# Worked problems on a nanobody facing a DUF3592 domain

One phenylalanine stands out on this target: a large aromatic side chain on a strand, with valines on the strands nearby and charged residues not far off. A binder here has to satisfy greasy and charged surface at once. The target is a DUF3592 domain-containing protein from Burkholderiales, and the sequence may be one domain of it.

Target sequence: MCLTVGASLVPLFVKPATTPCAYFSTPVRFIRIDSVPVESRRKTYRFPVVEYSYTVSGKQYTSKRMFCRDSNTVSVDWSKVERFFDDARGGTVVVAWVRPSSPESACISPDIEFSYSVMSNTSTQCRAN

The binder is a nanobody, a single antibody domain whose loops CDR1, CDR2 and CDR3 usually do most of the binding.

Starting binder sequence: EVQLLESGGGLVQPGGSLRLSCAASGRTFIFYDIGWFRQAPGKGREFVATINVIGGSTYYGDSVKGRFTISRDNSKNTAYLQMNSLRAEDTAVYYCAAEQISLDIRTRESDYEYWGQGTQVTVSS

Folding the sequences together gives this model.
Amino acid sequence: MCLTVGASLVPLFVKPATTPCAYFSTPVRFIRIDSVPVESRRKTYRFPVVEYSYTVSGKQYTSKRMFCRDSNTVSVDWSKVERFFDDARGGTVVVAWVRPSSPESACISPDIEFSYSVMSNTSTQCRAN
Amino acid sequence: EVQLLESGGGLVQPGGSLRLSCAASGRTFIFYDIGWFRQAPGKGREFVATINVIGGSTYYGDSVKGRFTISRDNSKNTAYLQMNSLRAEDTAVYYCAAEQISLDIRTRESDYEYWGQGTQVTVSS
């Protein structure tokens, strides 16, 4: 069940069920955490790469996806990525976002700029997108 | 959203060559692994080739190894599949696919979320 907390509700004339809650959160266990250099047009970018496991409805899954959006999200603030590495390797419980229709395809960063959430309580969270 | 558009398909004689292109939208092409798959009539999609972002590492399906070469030009947001020594068995719709980079080589259809519409390649005399 997706819980909508503090978010705007979709008007009644909009399609139901899948529109107001695109993702729900779940804690992850990291299998691999690294970064890779990516070179283009004489610039070097560093890109965070991950592999992690999580549970949905009692079934275990793995995912390698960092970003939830496939847009041109190139704003990777490396200080935020270093904090993510510290949290993930230091035992802080990071959450992934899972689409209800595709539980095998989780992702960590929901925004166009790199970001992540940590589990501060046991509540599952819901995002519209 | 990543959008992919294949081009370069057509009719070619056995033994001939053809180069397919996969143009990607957006400025973030450099963060995506690119794969090529093909689907002959009545069959599932078969892995053809993949090229990762880092180092340009490539991997090929057994049926095309030595005849096909995958490459990419990040400055043009385009990947290429050079197909040489074409055979009748290479007749298929060829699909370009993309997914966020990872540490693993992506050879399975399920590894890729984003797909082009495909381009027809027909090899016949």

Residues are numbered sequentially along each chain, not by an antibody scheme. The phenylalanine is target F47. Near it lie target V36, V38, V49 and V74; the charged residues include target R32, K64 and R65, which are basic, and D34, E51 and D70, which are acidic.

Structures and binding effects alike are computed here, never measured. The starting binder has no reliably modelled placement on the target. Each variant is compared with the incumbent, the best design so far.

## 1. F31→I

Problem: Does F31→I make this binder a better binder?

Solution: Yes, it is predicted to be a better one, and I31 enters the incumbent. Position 31 is in CDR1. The starting design gives no trustworthy contacts for F31, so there is no "before" to compare. In the new model, I31 rests against target F47 and V74. A greasy, branched side chain plausibly suits those two greasy neighbours.

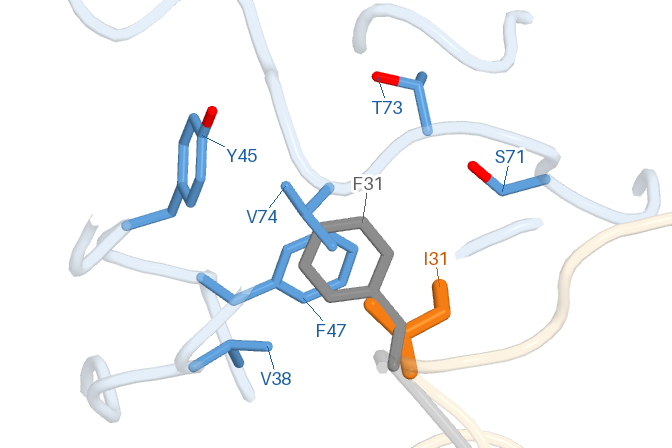
Close-up of F31→I, with the old side chain gray, the new one orange and the target's residues blue, including F47 and V74. These views use one predicted model apiece and draw its polar contacts as dashes; the text follows the consensus of the predictions, so the two can differ.

## 2. I101→P + S102→E

Problem: What happens to affinity for the target when I101→P + S102→E is introduced into the binder?

Solution: Predicted affinity falls by a large margin, so the incumbent stays. Both residues are in CDR3. In the incumbent, I101 lies against target V36, F47 and V49, while S102 touches target K64. The variant has no dependable pose, so its new contacts cannot be read. Proline offers less greasy surface than isoleucine, which may contribute, but the two swaps came together and neither can be blamed alone.

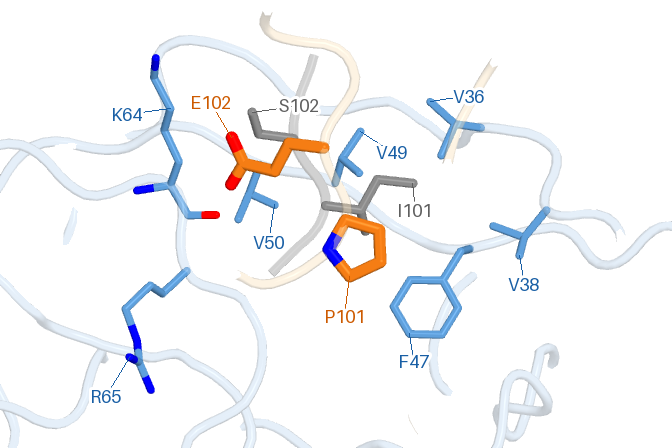
Close-up of I101→P and S102→E, the variant laid onto the earlier design's pose, with target V36, F47, V49 and K64 among the residues drawn.

## 3. I30→Y + I31→W

Problem: Would I30→Y + I31→W be a step backward for this binder?

Solution: Yes, predicted binding worsens, and the incumbent is unchanged. These CDR1 neighbours both make greasy contacts: I30 with target S40 and V74, I31 with target F47 and V74. Their replacements are larger and aromatic, and the model no longer places the binder with confidence. Extra bulk may be hard to fit here, though the pair does not show which swap matters more.

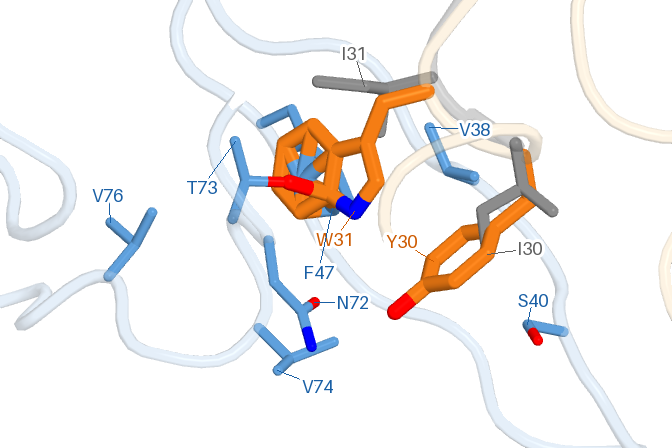
Close-up of I31→W and I30→Y, with target S40, F47 and V74 among the residues drawn.

## 4. L103→P + D104→Y

Problem: I'm worried L103→P + D104→Y might wreck binding. Should I be?

Solution: Yes, binding is predicted to worsen greatly, and the incumbent holds. In CDR3, L103 packs against target R32, D34 and V49. Next to it, D104 forms salt bridges with target R32 and K64, despite sitting near the like-charged E51. Tyrosine cannot replace that negative charge, a likely part of the loss. The variant's own pose is unreliable, and the swaps are not separated.

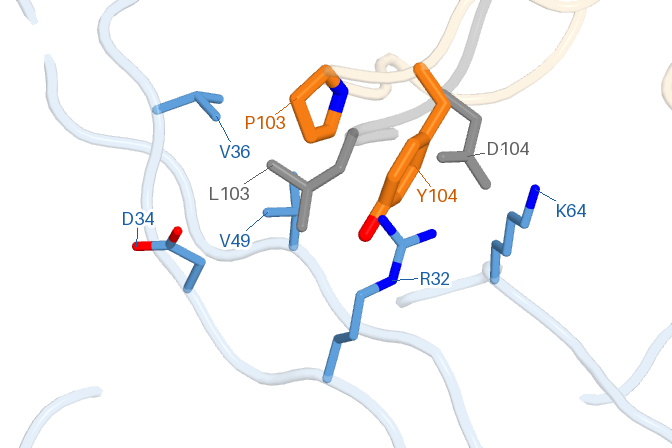
Close-up of D104→Y and L103→P, the variant laid onto the earlier design's pose, with target R32, D34, V49 and K64 among the residues drawn.

## 5. D104→Q

Problem: My supervisor asked me to check this, so I would be grateful for your help: is the D104→Q version a better binder than the incumbent?

Solution: No, it is predicted to be a far poorer binder, and D104 stays. This is a single swap, so the effect belongs to position 104. D104 bridges target R32 and K64 and also packs on K64. Glutamine is polar but uncharged, so it can form no salt bridge with either. That is the likeliest reason, although the variant's pose is too uncertain to show what Q104 does instead.

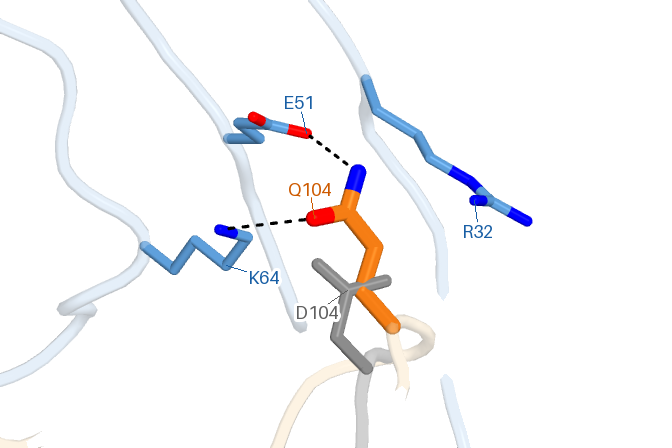
Close-up of D104→Q, with target R32, E51 and K64 drawn.

## 6. Y114→K

Problem: Identify the impact of Y114→K on the binding strength of this binder.

Solution: Predicted binding strength increases, and K114 joins I31 in the incumbent. Position 114 is near the end of CDR3. Y114 makes a hydrogen bond to target D70; K114 makes a salt bridge with the same residue. Matching an acidic residue with a positive charge plausibly explains the gain.

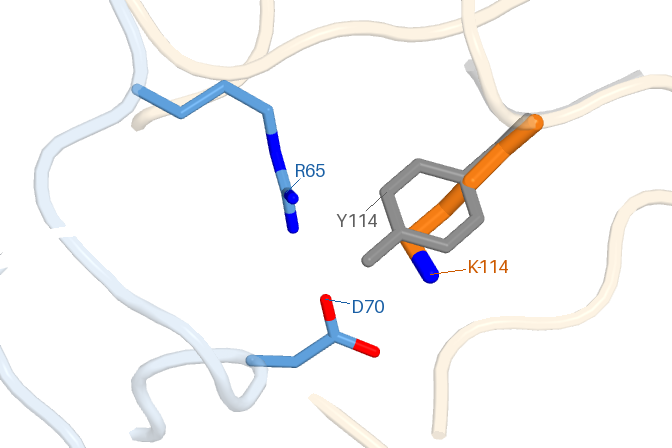
Close-up of Y114→K, with target R65 and D70 drawn.

## 7. L103→P

Problem: Does L103→P make this binder a better binder?

Solution: No, a worse one by prediction, so L103 remains. Here the proline is tested without a change at 104. L103 packs on target R32 and V49, whereas P103 keeps only V49. Its neighbours S102 and D104 also lose their packing on target K64. Proline's smaller side chain probably covers less of this surface.

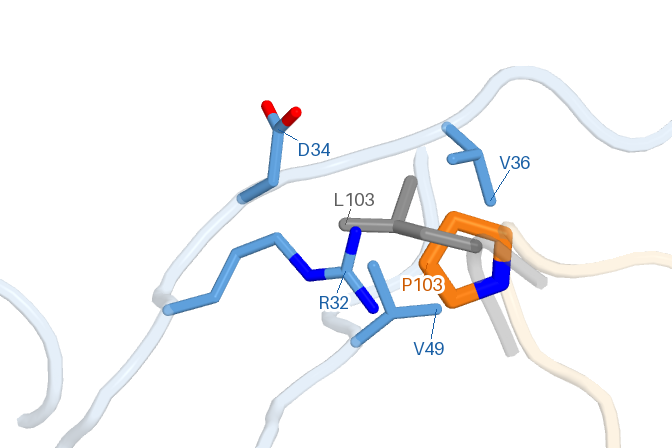
Close-up of L103→P, with target R32, D34, V36 and V49 drawn.

## 8. I31→R

Problem: What happens to affinity for the target when I31→R is introduced into the binder?

Solution: Predicted affinity falls, and I31 is kept. R31 is not short of contacts: it lies against target F47, F67 and S71 and hydrogen-bonds to the backbone of T73. But it gives up V74, and the framework residue V2 loses its packing on target D70. A charged side chain is probably a poorer match than isoleucine for a greasy patch, even with a new hydrogen bond.

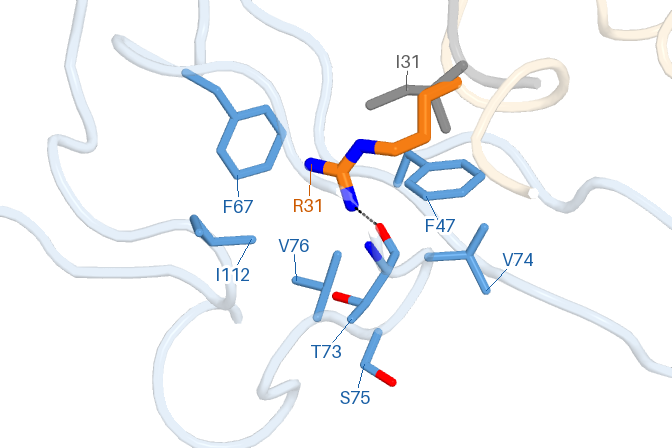
Close-up of I31→R, with target F47, F67, T73 and V74 among the residues drawn.

## 9. R27→P

Problem: Would R27→P be a step backward for this binder?

Solution: No, more like standing still: predicted binding is about the same, and the incumbent keeps R27. This residue, at the start of CDR1, only grazes target N72. P27 packs on target D70 and N72, but I30 loses a contact with target V38. A small gain and a small loss may offset each other.

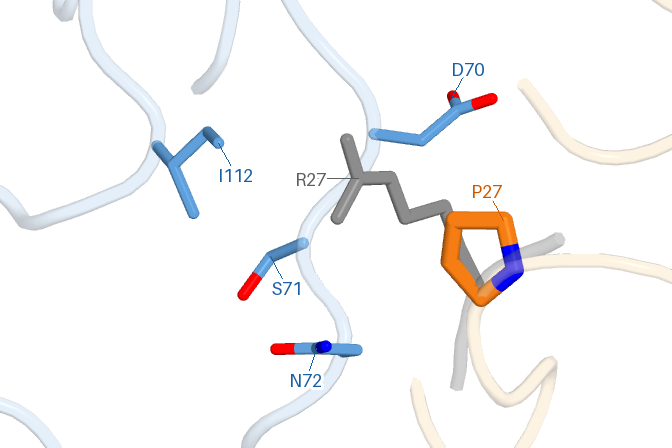
Close-up of R27→P, with target D70, S71, N72 and I112 drawn.

## 10. R106→Y + E113→L

Problem: I'm worried R106→Y + E113→L might wreck binding. Should I be?

Solution: No, the pair is predicted to enhance it, and both swaps enter the incumbent. Both positions are in CDR3. At 106, arginine and tyrosine alike make only marginal contact with target K64. At 113, glutamate gives up salt bridges with target R65 and R99 and a hydrogen bond to S105; leucine packs on R65 and S105 instead. L103 also gains contact with target D34. These contacts do not clearly explain the improvement, and neither swap can claim it alone.

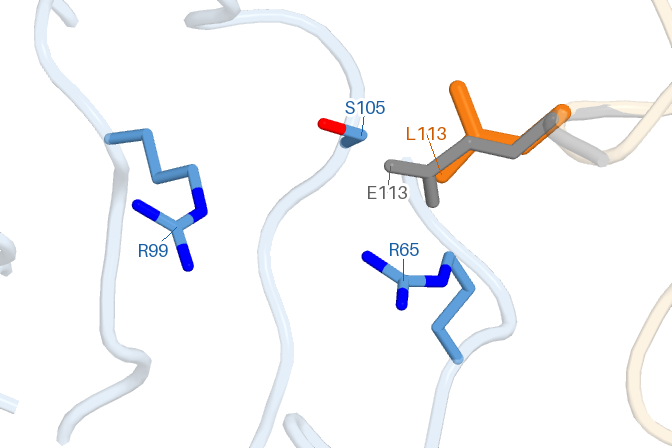
Close-up of E113→L, with target R65, R99 and S105 drawn.

## 11. I31→L

Problem: A colleague needs this checked: is the I31→L version a better binder than the incumbent?

Solution: No, they are predicted to be on par, and I31 stays. L31 keeps target F47 and V74 and adds V38. Elsewhere, V53 loses its packing on target V38 and E99 loses its packing on target R65, while R108 is no longer close to the like-charged K64. Leucine and isoleucine are similar in size and greasiness, which fits the near-tie.

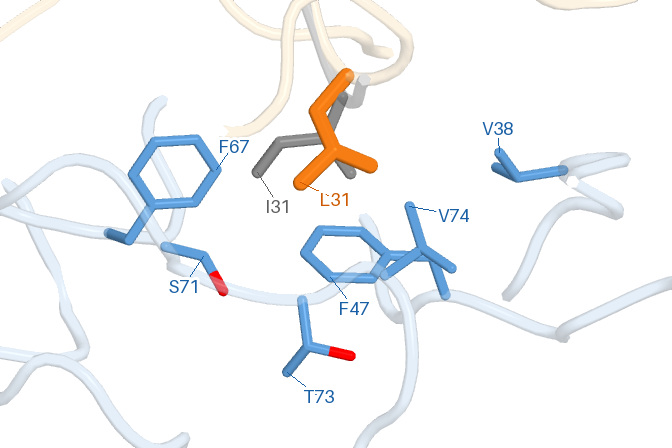
Close-up of I31→L, with target V38, F47 and V74 among the residues drawn.

## 12. I31→F

Problem: Identify the impact of I31→F on the binding strength of this binder.

Solution: Predicted binding strength decreases, so I31 stays. F31 actually touches more of the target, reaching V38 and Y45 as well as F47 and V74. Meanwhile I30 trades its contact with target V74 for one with Y45. The contact list alone does not explain the loss; one possibility is that the bulkier aromatic ring fits less comfortably than isoleucine.

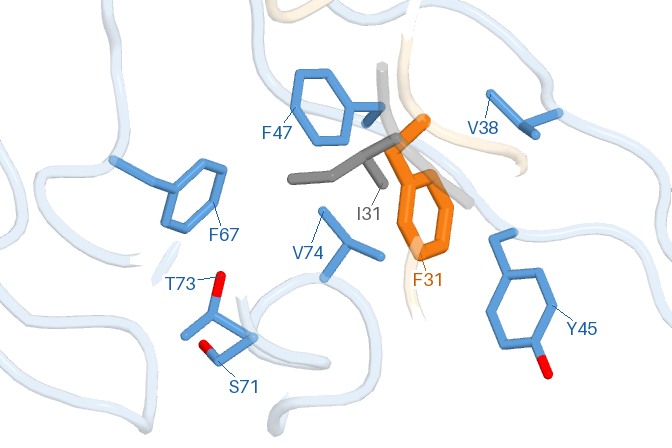
Close-up of I31→F, with target V38, Y45, F47 and V74 among the residues drawn.

## 13. D104→Q

Problem: Does D104→Q make this binder a better binder, now that the incumbent also carries K114, Y106 and L113?

Solution: No, a far worse one by prediction, and D104 stays. This time the variant's contacts can be read. Q104 still packs on target K64, and Y106 now does too, but the salt bridges with target R32 and K64 are gone. L103 also loses D34, V53 loses V38 and E99 loses its packing on R65. Missing negative charge is again the likely main cause.

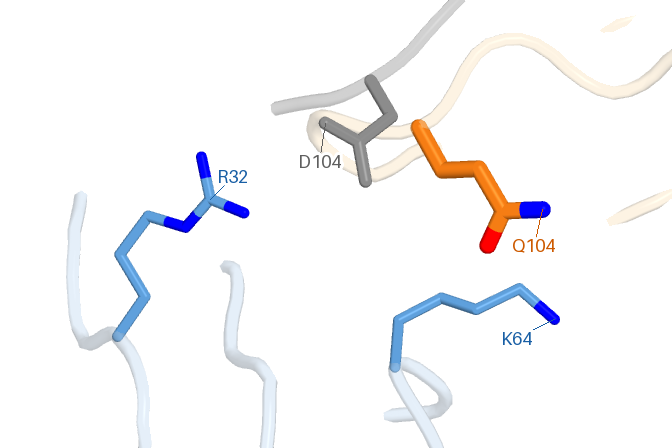
Close-up of D104→Q, with target R32 and K64 drawn.

## 14. I31→N + Y106→G

Problem: What happens to affinity for the target when I31→N + Y106→G is introduced into the binder?

Solution: Predicted affinity falls a long way, and the incumbent is unchanged. N31 keeps target V74 but loses F47. G106 has no lasting contact, though Y106 had only a marginal one with target K64. I101 gains V36, while E99 loses its packing on R65. Polar asparagine probably suits the greasy patch poorly, but the paired glycine leaves the blame unsettled.

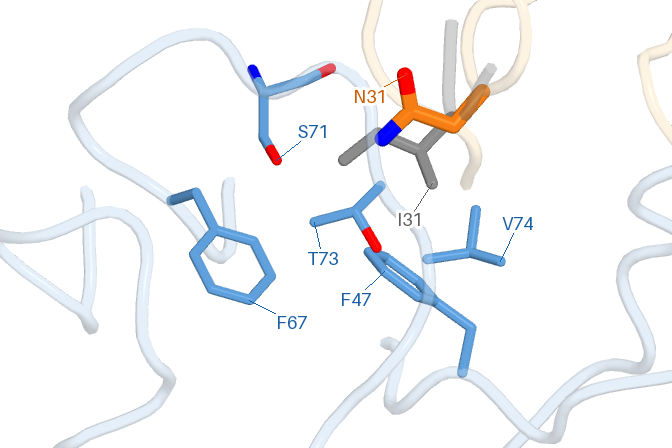
Close-up of I31→N, with target F47, F67, S71, T73 and V74 drawn.

## 15. Q100→L

Problem: Would Q100→L be a step backward for this binder?

Solution: Yes, predicted binding worsens greatly, and Q100 stays. In CDR3, the Q100 side chain hydrogen-bonds to the backbone of target M66 and F67 and also packs on F67. Leucine is similar in size but cannot make side-chain hydrogen bonds, the probable reason for the loss. The variant's placement is too uncertain to describe new contacts.

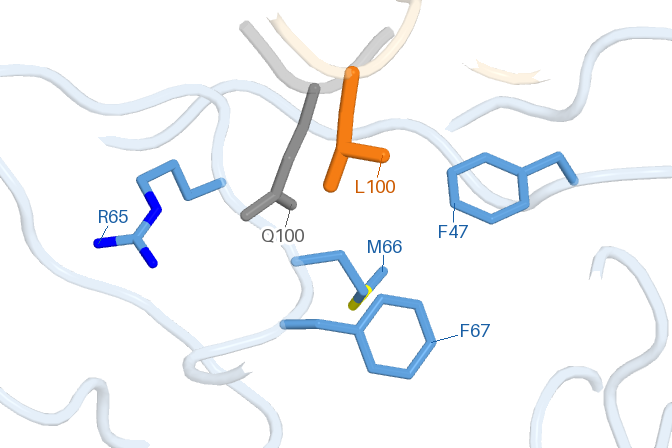
Close-up of Q100→L, with target F47, R65, M66 and F67 drawn.

## 16. Q100→E + K114→Y

Problem: I'm worried Q100→E + K114→Y might wreck binding. Should I be?

Solution: Yes, binding is predicted to worsen greatly, and the incumbent holds. Q100 has its hydrogen bonds to the backbone of target M66 and F67; K114 has its salt bridge with target D70. Tyrosine removes the positive charge facing D70, a plausible contributor. With no reliable pose and two swaps at once, the share due to E100 stays unknown.

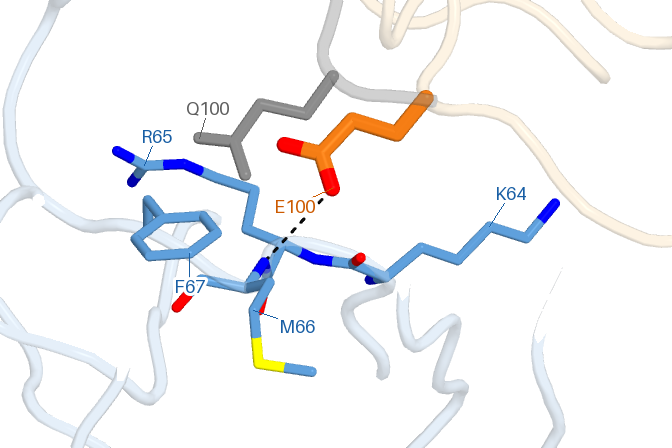
Close-up of Q100→E, with target K64, R65, M66 and F67 drawn.

## 17. I54→P + E99→D

Problem: One more check for my supervisor: is the I54→P + E99→D version a better binder than the incumbent?

Solution: No, it is predicted to be a far poorer binder, and neither swap is kept. I54, in CDR2, packs on target V36; P54 holds no lasting contact. E99, in CDR3, packs on and bridges target R65; D99 only brushes it. Aspartate has the same charge but a shorter side chain, which may weaken its hold. I101 gains V36 without rescuing the variant, and the two swaps cannot be ranked.

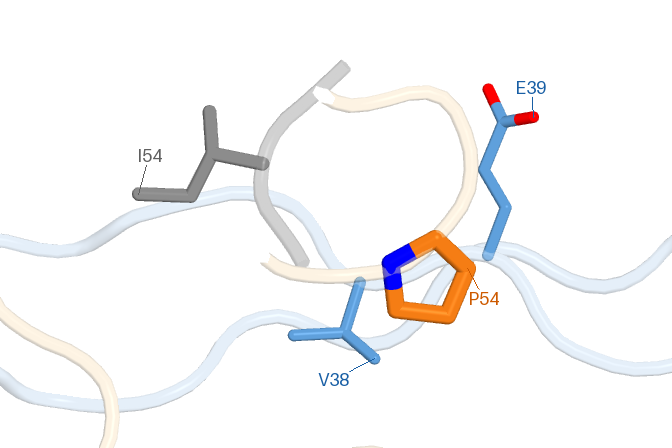
Close-up of I54→P, the old binder laid onto the new pose, with target V38 and E39 drawn.

## The resulting design

The best design overall is the last incumbent, carrying F31→I, Y114→K, R106→Y and E113→L. It is predicted to bind far better than the start, with moderate confidence in its modelled interface.

Final binder sequence: EVQLLESGGGLVQPGGSLRLSCAASGRTFIIYDIGWFRQAPGKGREFVATINVIGGSTYYGDSVKGRFTISRDNSKNTAYLQMNSLRAEDTAVYYCAAEQISLDIYTRESDYLKWGQGTQVTVSS

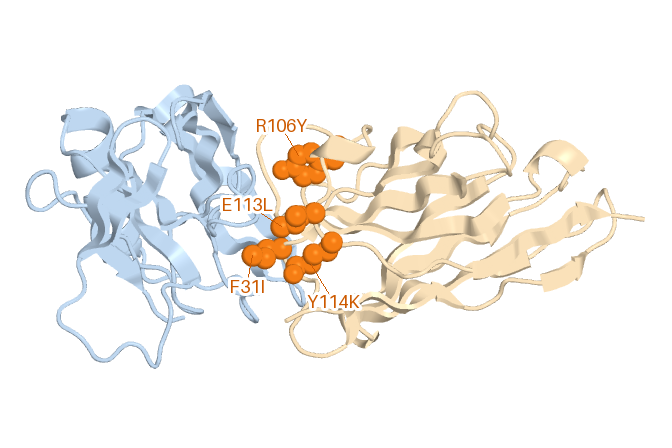
The whole final complex, with the target pale blue, the binder pale orange and the side chains that differ from the start shown as orange spheres.

## What this target wants from a binder

The predictions favor a greasy centre held in place by well-matched polar and charged contacts. At binder position 31, facing target F47 and V74, they favor isoleucine or leucine. Phenylalanine and arginine each do worse alone; tryptophan and asparagine also appear in losing variants, but only with a second swap.

Position 104 gives the firmest lesson. It wants aspartate, facing target R32 and K64, and glutamine is strongly disfavored in two different incumbents. Beside it, position 103 favors leucine over proline. Position 100 favors glutamine, whose side chain reaches the backbone of target M66 and F67; leucine is a costly substitute, while glutamate was tried only alongside another change.

Near target D70, position 114 favors lysine over tyrosine, consistent with opposite charges attracting. Leucine at 113 and tyrosine at 106 are favored as a pair, with their separate worth unknown. Position 27 appears tolerant, at least of proline.

Keeping I54 against target V36, E99 against R65, I101 against F47 and V49, and S102 against K64 is the cautious choice, since the variants that changed them fared far worse. Each was altered only in a pair, so its individual importance remains open. Above all, avoid removing the negative charge at 104, and do not judge a swap by its number of contacts: at position 31, phenylalanine touches more of the target than isoleucine and is still predicted to bind less well.